# Designing a nanobody against a TIGR01244 family phosphatase

The surface this nanobody covers lies at the N-terminal end of a TIGR01244 family phosphatase from Pseudomonadota. It comprises the tip of the chain, a short strand and an alanine-rich helix. All structures and binding effects here are predicted by computation, not measured.

Target sequence: MKIVEVTSRVAVSEQVGLADVPAIAAAGFKVLINNRPDGEAPGQPTSAEFAAAAAENGLKYVYYPVNGMNFPGPDLPALAAAFDNAEGPVLAFCRSGTRSINLWLATRSAEDMPVALRRARSLGYDLSFIGQR

Starting nanobody, 115 residues: QVQLQESGGGLVQAGGSLRLSCAASGSISNMLFVTWYRQAPGKQREWVATMRRDGRTAYASSVEGRFTLSRDNAKNTVYLQMNSLKPEDTAVYYCNLILRGREYWGQGTQVTVSS

Folding the sequences together gives this model.
Amino acid sequence: MKIVEVTSRVAVSEQVGLADVPAIAAAGFKVLINNRPDGEAPGQPTSAEFAAAAAENGLKYVYYPVNGMNFPGPDLPALAAAFDNAEGPVLAFCRSGTRSINLWLATRSAEDMPVALRRARSLGYDLSFIGQR
Amino acid sequence: QVQLQESGGGLVQAGGSLRLSCAASGSISNMLFVTWYRQAPGKQREWVATMRRDGRTAYASSVEGRFTLSRDNAKNTVYLQMNSLKPEDTAVYYCNLILRGREYWGQGTQVTVSS
Repeated sequence: MKIVEVTSRVAVSEQVGLADVPAIAAAGFKVLINNRPDGEAPGQPTSAEFAAAAAENGLKYVYYPVNGMNFPGPDLPALAAAFDNAEGPVLAFCRSGTRSINLWLATRSAEDMPVALRRARSLGYDLSFIGQR
Repeated sequence: QVQLQESGGGLVQAGGSLRLSCAASGSISNMLFVTWYRQAPGKQREWVATMRRDGRTAYASSVEGRFTLSRDNAKNTVYLQMNSLKPEDTAVYYCNLILRGREYWGQGTQVTVSS
């Protein structure tokens, strides 16, 4: 798993495996957000399997699936709370991390957006989901 | 680009000790975390232990109290001290490093614990 720190409280990743969940918990993450819809690829672990693995390891699990058809999903306030009100660092993943960092940006306030955009750009992500270059 | 080299595996009697090393070709002081996994033949990869950037560690229940992670930043090396070894600790041990948004794996080192 390639984990990229976005802030001291938020990281994004490509697809993680079920066997990675203990290491994610041991690294100090408190919330695991899955932004990848079930069934996108052969052998992709299901949301239910991740929910079980997270529970076994004391992680809060959030399933917030998006693709190009439904971005930014149905409940941005709930997603913002998952990022912002966690009791520790949050890891969000999709296939490459691109959807996850765009979702994090979508949850930023107008006041915080300029700094958040500069950070995401410095990391080299495609920001087209939120209409940015 | 960082390369990892595990070493220190081998054959040991039950109750014995080994120290595994994971040497990186570049600085590890800014790592997000480092993890030891193990895999026995016919089994899934198993999490063993993780060290965070700040030096805090966590261990699988099966090894807690027997295994200890440590780090030497000057040598860019992470160590897994394995004491009171049991036959069920027999596996290939892999070092996994998360550093600057990248994942690095070593090739693994064999640990065999005879009864």

Residues are numbered sequentially along each chain, not by an antibody scheme. In the starting model, the binder's CDR1 and CDR3 loops meet the target's first residues, around Met1, Ile3 and Glu5. CDR2 and the framework cover the helix from Asp20 to Ala27. Every substitution is in the binder, and each trial builds on and is compared with the best design so far.

## Trial 1: Gly101→Tyr/Glu103→Pro

Problem: In CDR3, Gly101 grazes target Lys2, Ile3 and Val4. Glu103 rests against target Met1 and hydrogen-bonds to its backbone, with the like-charged target Glu14 nearby. True or false: Gly101→Tyr/Glu103→Pro improves predicted binding.

Solution: False, it falls far behind and is dropped. No reliable binding pose emerges. Proline cannot reproduce glutamate's side-chain hydrogen bonding, and tyrosine may crowd the strand, but their effects cannot be separated.

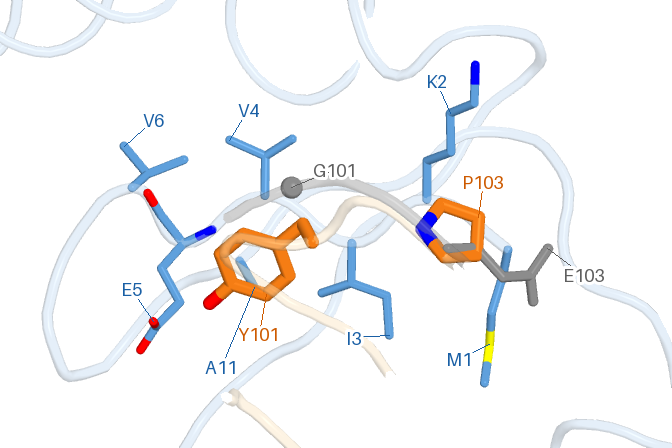
Gly101→Tyr/Glu103→Pro is overlaid on the earlier pose near target Met1 through Val6, with old side chains gray, new ones orange and target residues blue. Each close-up shows one of several predicted models, with close polar atoms joined by dashes; the description keeps to bonds found in a majority of the models.

## Trial 2: Thr35→Glu/Gly101→Ala

Problem: Thr35 in CDR1 lightly touches target Ala23, and Gly101 skims target Lys2 through Val4. If the binder carried Thr35→Glu/Gly101→Ala, would predicted binding get stronger?

Solution: No, it would weaken greatly, and the pair is discarded. The model cannot place the binder confidently. A charge beside the nonpolar alanine may be costly, or position 101 may need glycine's flexibility.

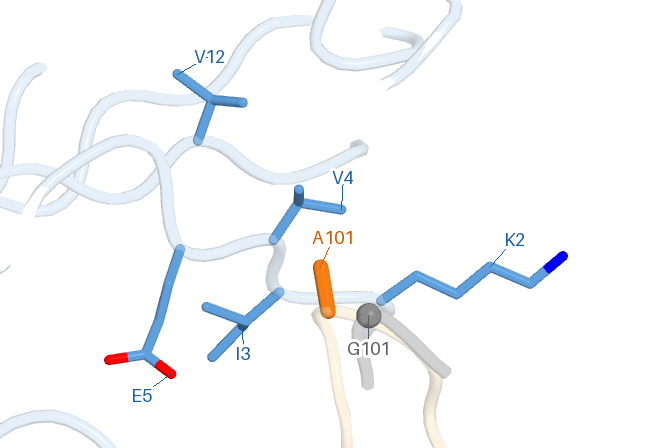
Gly101→Ala is overlaid on the earlier pose beside target Lys2 through Glu5.

## Trial 3: Arg100→Asn

Problem: Arg100 in CDR3 makes no lasting contact with the target. Is Arg100→Asn bad news for predicted binding?

Solution: No, it is good news, and this becomes the best design so far. Asn100 makes no lasting contact either, so contacts do not explain the gain. An effect on loop shape or charge is possible.

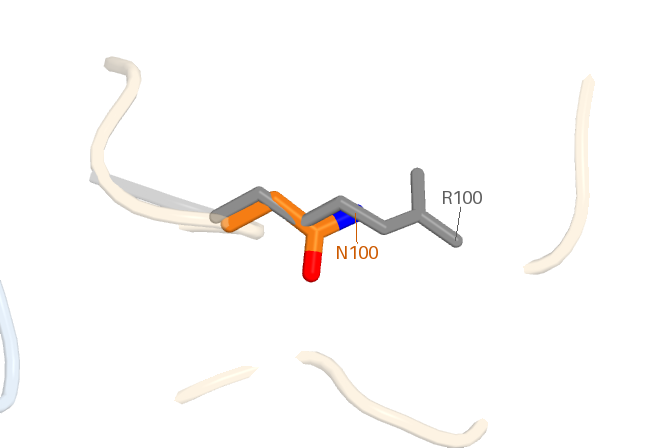
Arg100→Asn is shown with no target residue close enough to draw.

## Trial 4: Leu32→Val/Arg52→His

Problem: Leu32 in CDR1 lies against target Ile3 and Glu5. Arg52 in CDR2 rests on target Ala27 and hydrogen-bonds to the backbone of Ala26. With Leu32→Val/Arg52→His, would the modelled binder hold on more firmly?

Solution: No, far less firmly, so neither substitution stays. The binding position becomes uncertain. Both new side chains are shorter and may fall short of their partners, though either could be responsible.

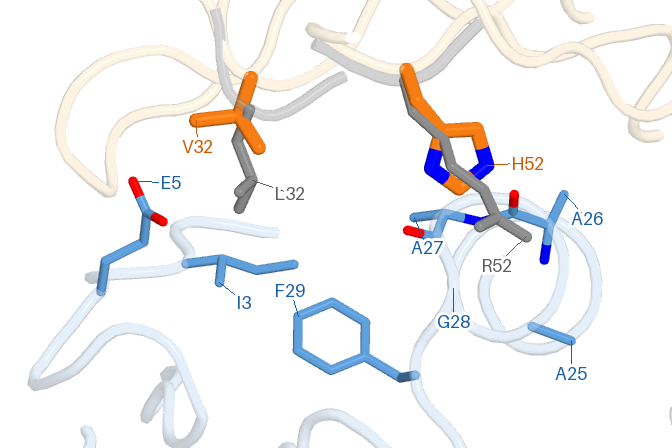
Leu32→Val/Arg52→His is overlaid on the earlier pose near target Ile3, Glu5, Ala26 and Ala27.

## Trial 5: Thr57→Val/Ala58→Lys

Problem: In CDR2, Thr57 has no persistent target contact, while Ala58 sits against target Ala26. What happens to predicted binding with Thr57→Val/Ala58→Lys?

Solution: It goes up, and both substitutions join Asn100 in the best design so far. Val57 makes no persistent contact, Lys58 still meets target Ala26, and binder Arg52 loses its hydrogen bond to that residue. Lysine's hydrocarbon stem may cover the alanine better, or valine may favor the local backbone shape. Neither can be credited alone.

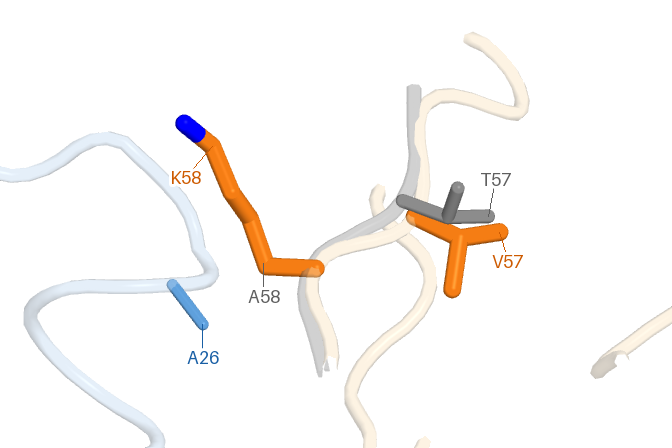
Thr57→Val/Ala58→Lys is shown beside target Ala26.

## Trial 6: Thr50→Pro/Arg52→Val

Problem: In CDR2, Thr50 now lies against target Ala26 and Ala27, and Arg52 against Ala27. True or false: Thr50→Pro/Arg52→Val outperforms the best design so far in predicted binding.

Solution: False, it does far worse and is set aside. No dependable pose is found. Proline may distort the binder's backbone, while valine lacks arginine's reach toward the helix.

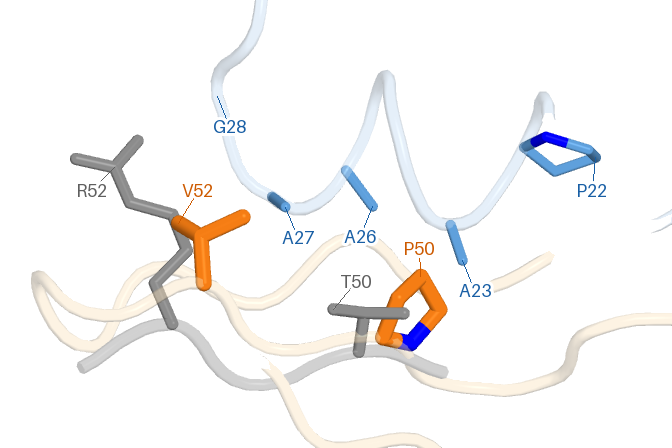
Thr50→Pro/Arg52→Val is overlaid on the earlier pose near target Ala23, Ala26 and Ala27.

## Trial 7: Phe33→Leu/Glu103→Tyr

Problem: Phe33 in CDR1 nestles among target Met1, Ile3 and Ala27. Glu103 in CDR3 touches Met1 and hydrogen-bonds to its backbone. If the binder carried Phe33→Leu/Glu103→Tyr, would predicted binding strengthen?

Solution: No, it would weaken sharply, and the pair is rejected. The complex has no convincing arrangement. Both substitutions alter residues that meet target Met1, so together they may loosen the hold on the chain's tip.

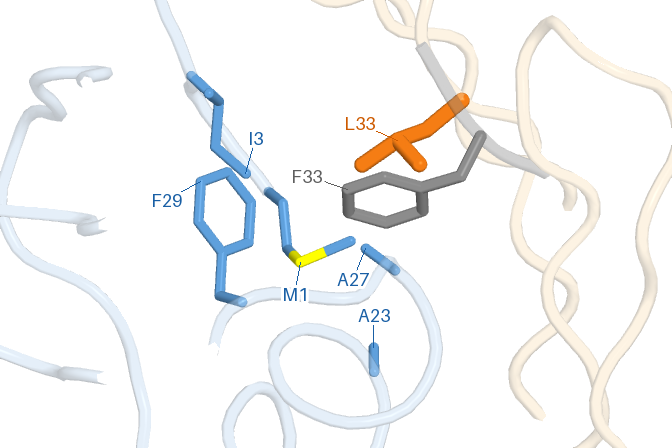
Phe33→Leu is shown near target Met1, Ile3 and Ala27.

## Trial 8: Phe33→Tyr

Problem: The ring of Phe33 touches target Met1, Ile3 and Ala27. Is adding a hydroxyl through Phe33→Tyr bad news for predicted binding?

Solution: Yes, it is bad news, so phenylalanine stays. Tyr33 keeps Ile3 and Ala27 but loses Met1. Binder Ile98 now packs against target Ile3, and Gly101 forms a backbone-to-backbone hydrogen bond with it, yet these gains do not compensate. The hydroxyl probably suits this nonpolar patch poorly.

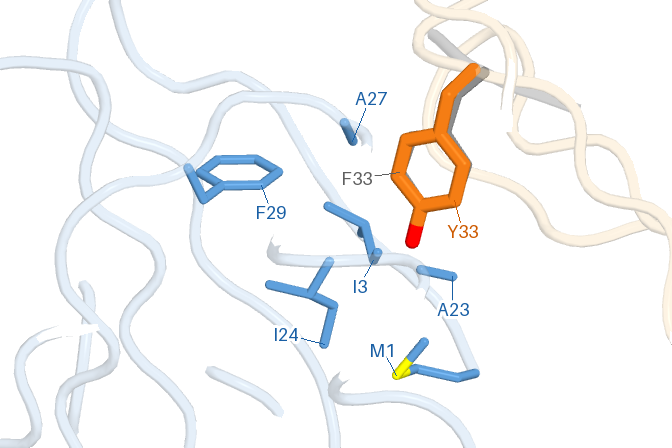
Phe33→Tyr is shown among target Met1, Ile3, Ile24, Ala27 and Phe29.

## Trial 9: Phe33→Ser

Problem: Phe33 links target Met1 and Ile3 with Ala27 on the helix. With Phe33→Ser, would the modelled binder grip more firmly?

Solution: No, much less firmly, and serine is not kept. The binder has no reliable pose. A small polar side chain probably leaves the hydrophobic patch uncovered.

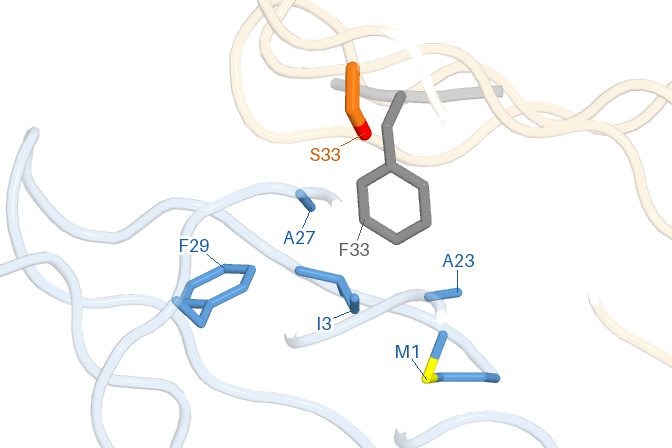
Phe33→Ser is shown near target Met1, Ile3 and Ala27.

## Trial 10: Ile98→Glu

Problem: Ile98 in CDR3 only brushes target Met1 and Ile3. What happens to predicted binding with Ile98→Glu?

Solution: It drops steeply, so isoleucine remains. Glu98 packs against both residues and hydrogen-bonds to the backbone of Ile3, but closer contact need not mean a better design. Stripping water from a charge in these nonpolar surroundings may cost more than the bond returns.

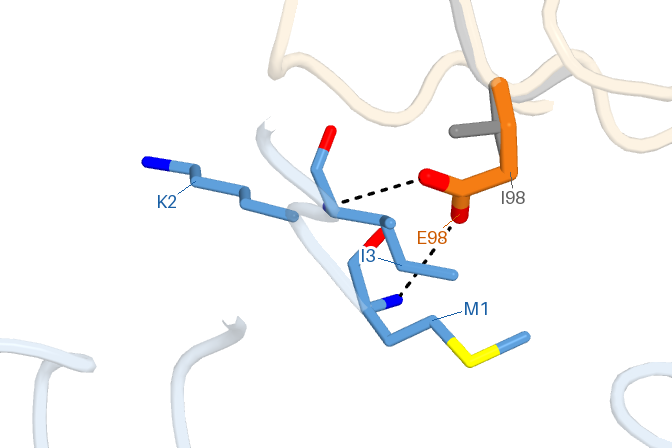
Ile98→Glu is shown beside target Met1, Lys2 and Ile3.

## Trial 11: Ile98→Gly

Problem: Ile98 sits at the fringe of target Met1 and Ile3. True or false: removing its side chain with Ile98→Gly improves predicted binding.

Solution: False, the variant does far worse and is dropped. Gly98 has no lasting target contact, although binder Tyr37 gains a hydrogen bond to target Asp20 and Glu103 now touches target Lys2. Together with the glutamate result, this suggests that isoleucine supplies nonpolar bulk that supports the interface or CDR3 itself.

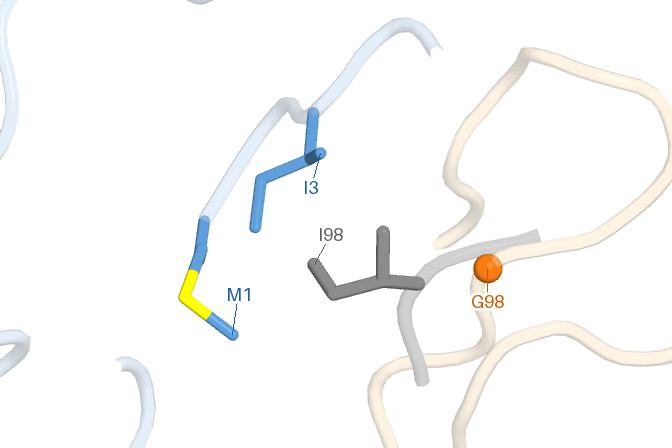
Ile98→Gly is shown beside target Met1 and Ile3.

## Trial 12: Arg53→Ser/Gly101→Leu

Problem: Arg53 in CDR2 forms a salt bridge with target Glu5, and Gly101 in CDR3 grazes target Lys2 through Val4. If the binder carried Arg53→Ser/Gly101→Leu, would predicted binding get stronger?

Solution: No, it would get much weaker, and both substitutions are discarded. No pose is trustworthy. Serine cannot form the salt bridge, and leucine may crowd the strand. Each replacement of Gly101 has had a partner, so its own cost is unknown.

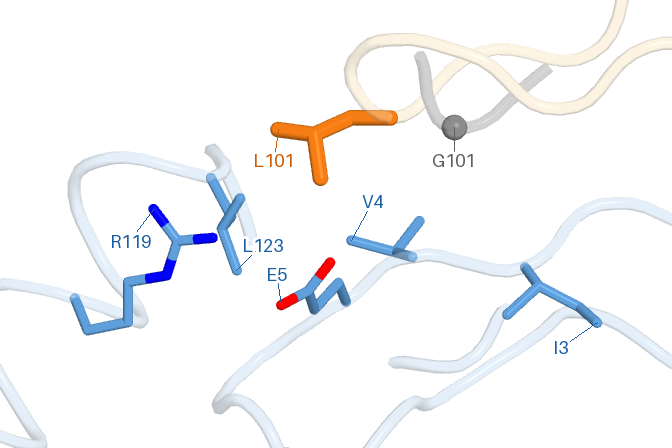
Gly101→Leu is shown near target Ile3, Val4, Glu5, Arg119 and Leu123.

## Trial 13: Phe33→Leu

Problem: Phe33 contacts target Met1, Ile3 and Ala27. Is Phe33→Leu on its own bad news for predicted binding?

Solution: Yes, very bad news, and it is not carried forward. Leu33 retains only Ala27, so this substitution is damaging even without its partner from trial 7. Hydrophobicity alone seems insufficient, and spanning the patch probably takes a broad ring.

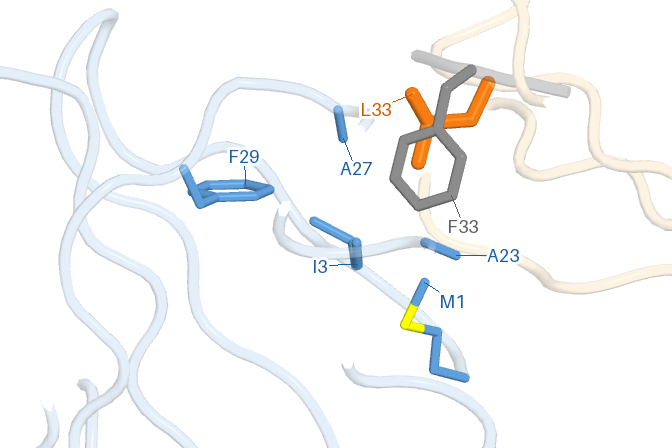
Phe33→Leu is shown with target Met1, Ile3, Ala27 and Phe29.

## Trial 14: Lys58→Tyr/Glu103→Asp

Problem: Lys58 in CDR2 rests on target Ala26, while Glu103 in CDR3 touches target Met1 and hydrogen-bonds to its backbone. With Lys58→Tyr/Glu103→Asp, would the modelled binder hold on more firmly?

Solution: No, far less firmly, and the pair is rejected. Its placement on the target is unresolved. Aspartate keeps the charge but may be too short to reach Met1, or tyrosine may fit poorly against the helix.

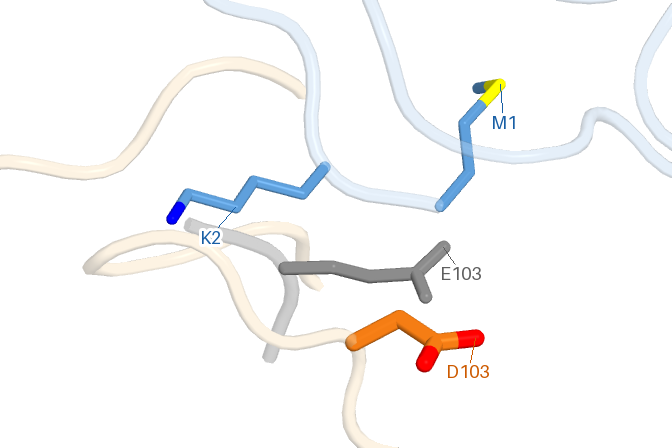
Glu103→Asp is shown beside target Met1 and Lys2.

## Trial 15: Arg52→His/Ile98→Leu

Problem: Arg52 in CDR2 lies against target Ala27, and Ile98 in CDR3 lightly touches target Met1 and Ile3. What happens to predicted binding with Arg52→His/Ile98→Leu?

Solution: It falls a long way, so neither is kept. The model finds no convincing pose. Histidine's short reach is a plausible cause shared with trial 4, but leucine's different branching could also disturb the packing.

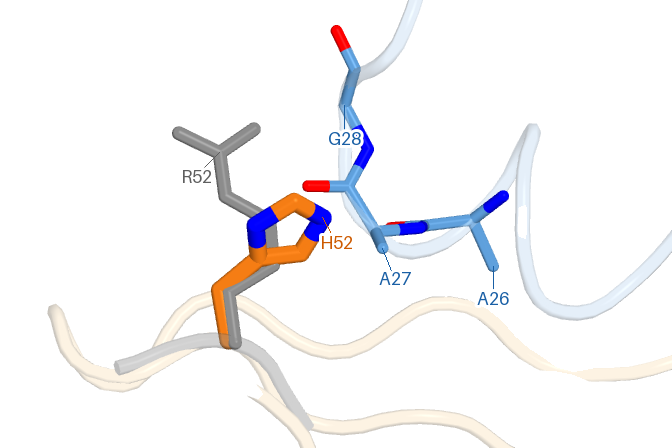
Arg52→His is overlaid on the earlier pose beside target Ala26, Ala27 and Gly28.

## Trial 16: Leu32→Met

Problem: Leu32 in CDR1 presses against target Ile3 and Glu5. True or false: Leu32→Met outperforms the best design so far in predicted binding.

Solution: False, it underperforms, and leucine stays. Met32 touches the same residues, so the contacts leave the loss unexplained. The more flexible methionine may fit less snugly.

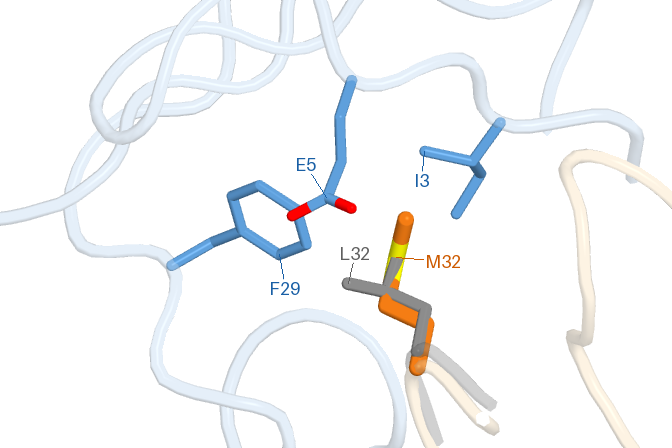
Leu32→Met is shown near target Ile3, Glu5 and Phe29.

## What the target wants from a binder

The best design overall comes from trial 5 and carries Arg100→Asn/Thr57→Val/Ala58→Lys. It is predicted to bind better than the start, with a confidently modelled interface.

Final sequence: QVQLQESGGGLVQAGGSLRLSCAASGSISNMLFVTWYRQAPGKQREWVATMRRDGRVKYASSVEGRFTLSRDNAKNTVYLQMNSLKPEDTAVYYCNLILNGREYWGQGTQVTVSS

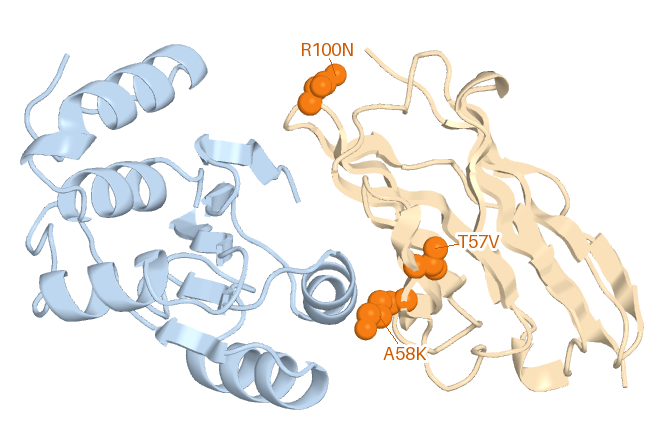
The final complex shows the target in pale blue and the binder in pale orange, with side chains that differ from the start as orange spheres.

The predictions favor nonpolar cover for target Met1, Ile3 and Ala27. The clearest preference is for phenylalanine at binder position 33, where tyrosine, leucine and serine all lose ground. Nearby, leucine beats methionine at 32, and isoleucine far outperforms glutamate or glycine at 98.

Along the target helix, binder Trp47 covers Pro22, Ala23 and Ala26, while Thr50, Arg52 and Lys58 lie over Ala26 or Ala27. Binder Arg45 and Arg53 form salt bridges with target Asp20 and Glu5 respectively, and binder Glu103 hydrogen-bonds to the backbone of target Met1. These side chains and the compact Gly101 seem worth keeping, although none is tested alone.

The predicted gains come from the margins, with asparagine at binder position 100 and the valine and lysine pair at 57 and 58. The predictions favor exploring such edges while avoiding charge, polar groups or lost bulk against the hydrophobic patch, even when a substitution brings a new hydrogen bond.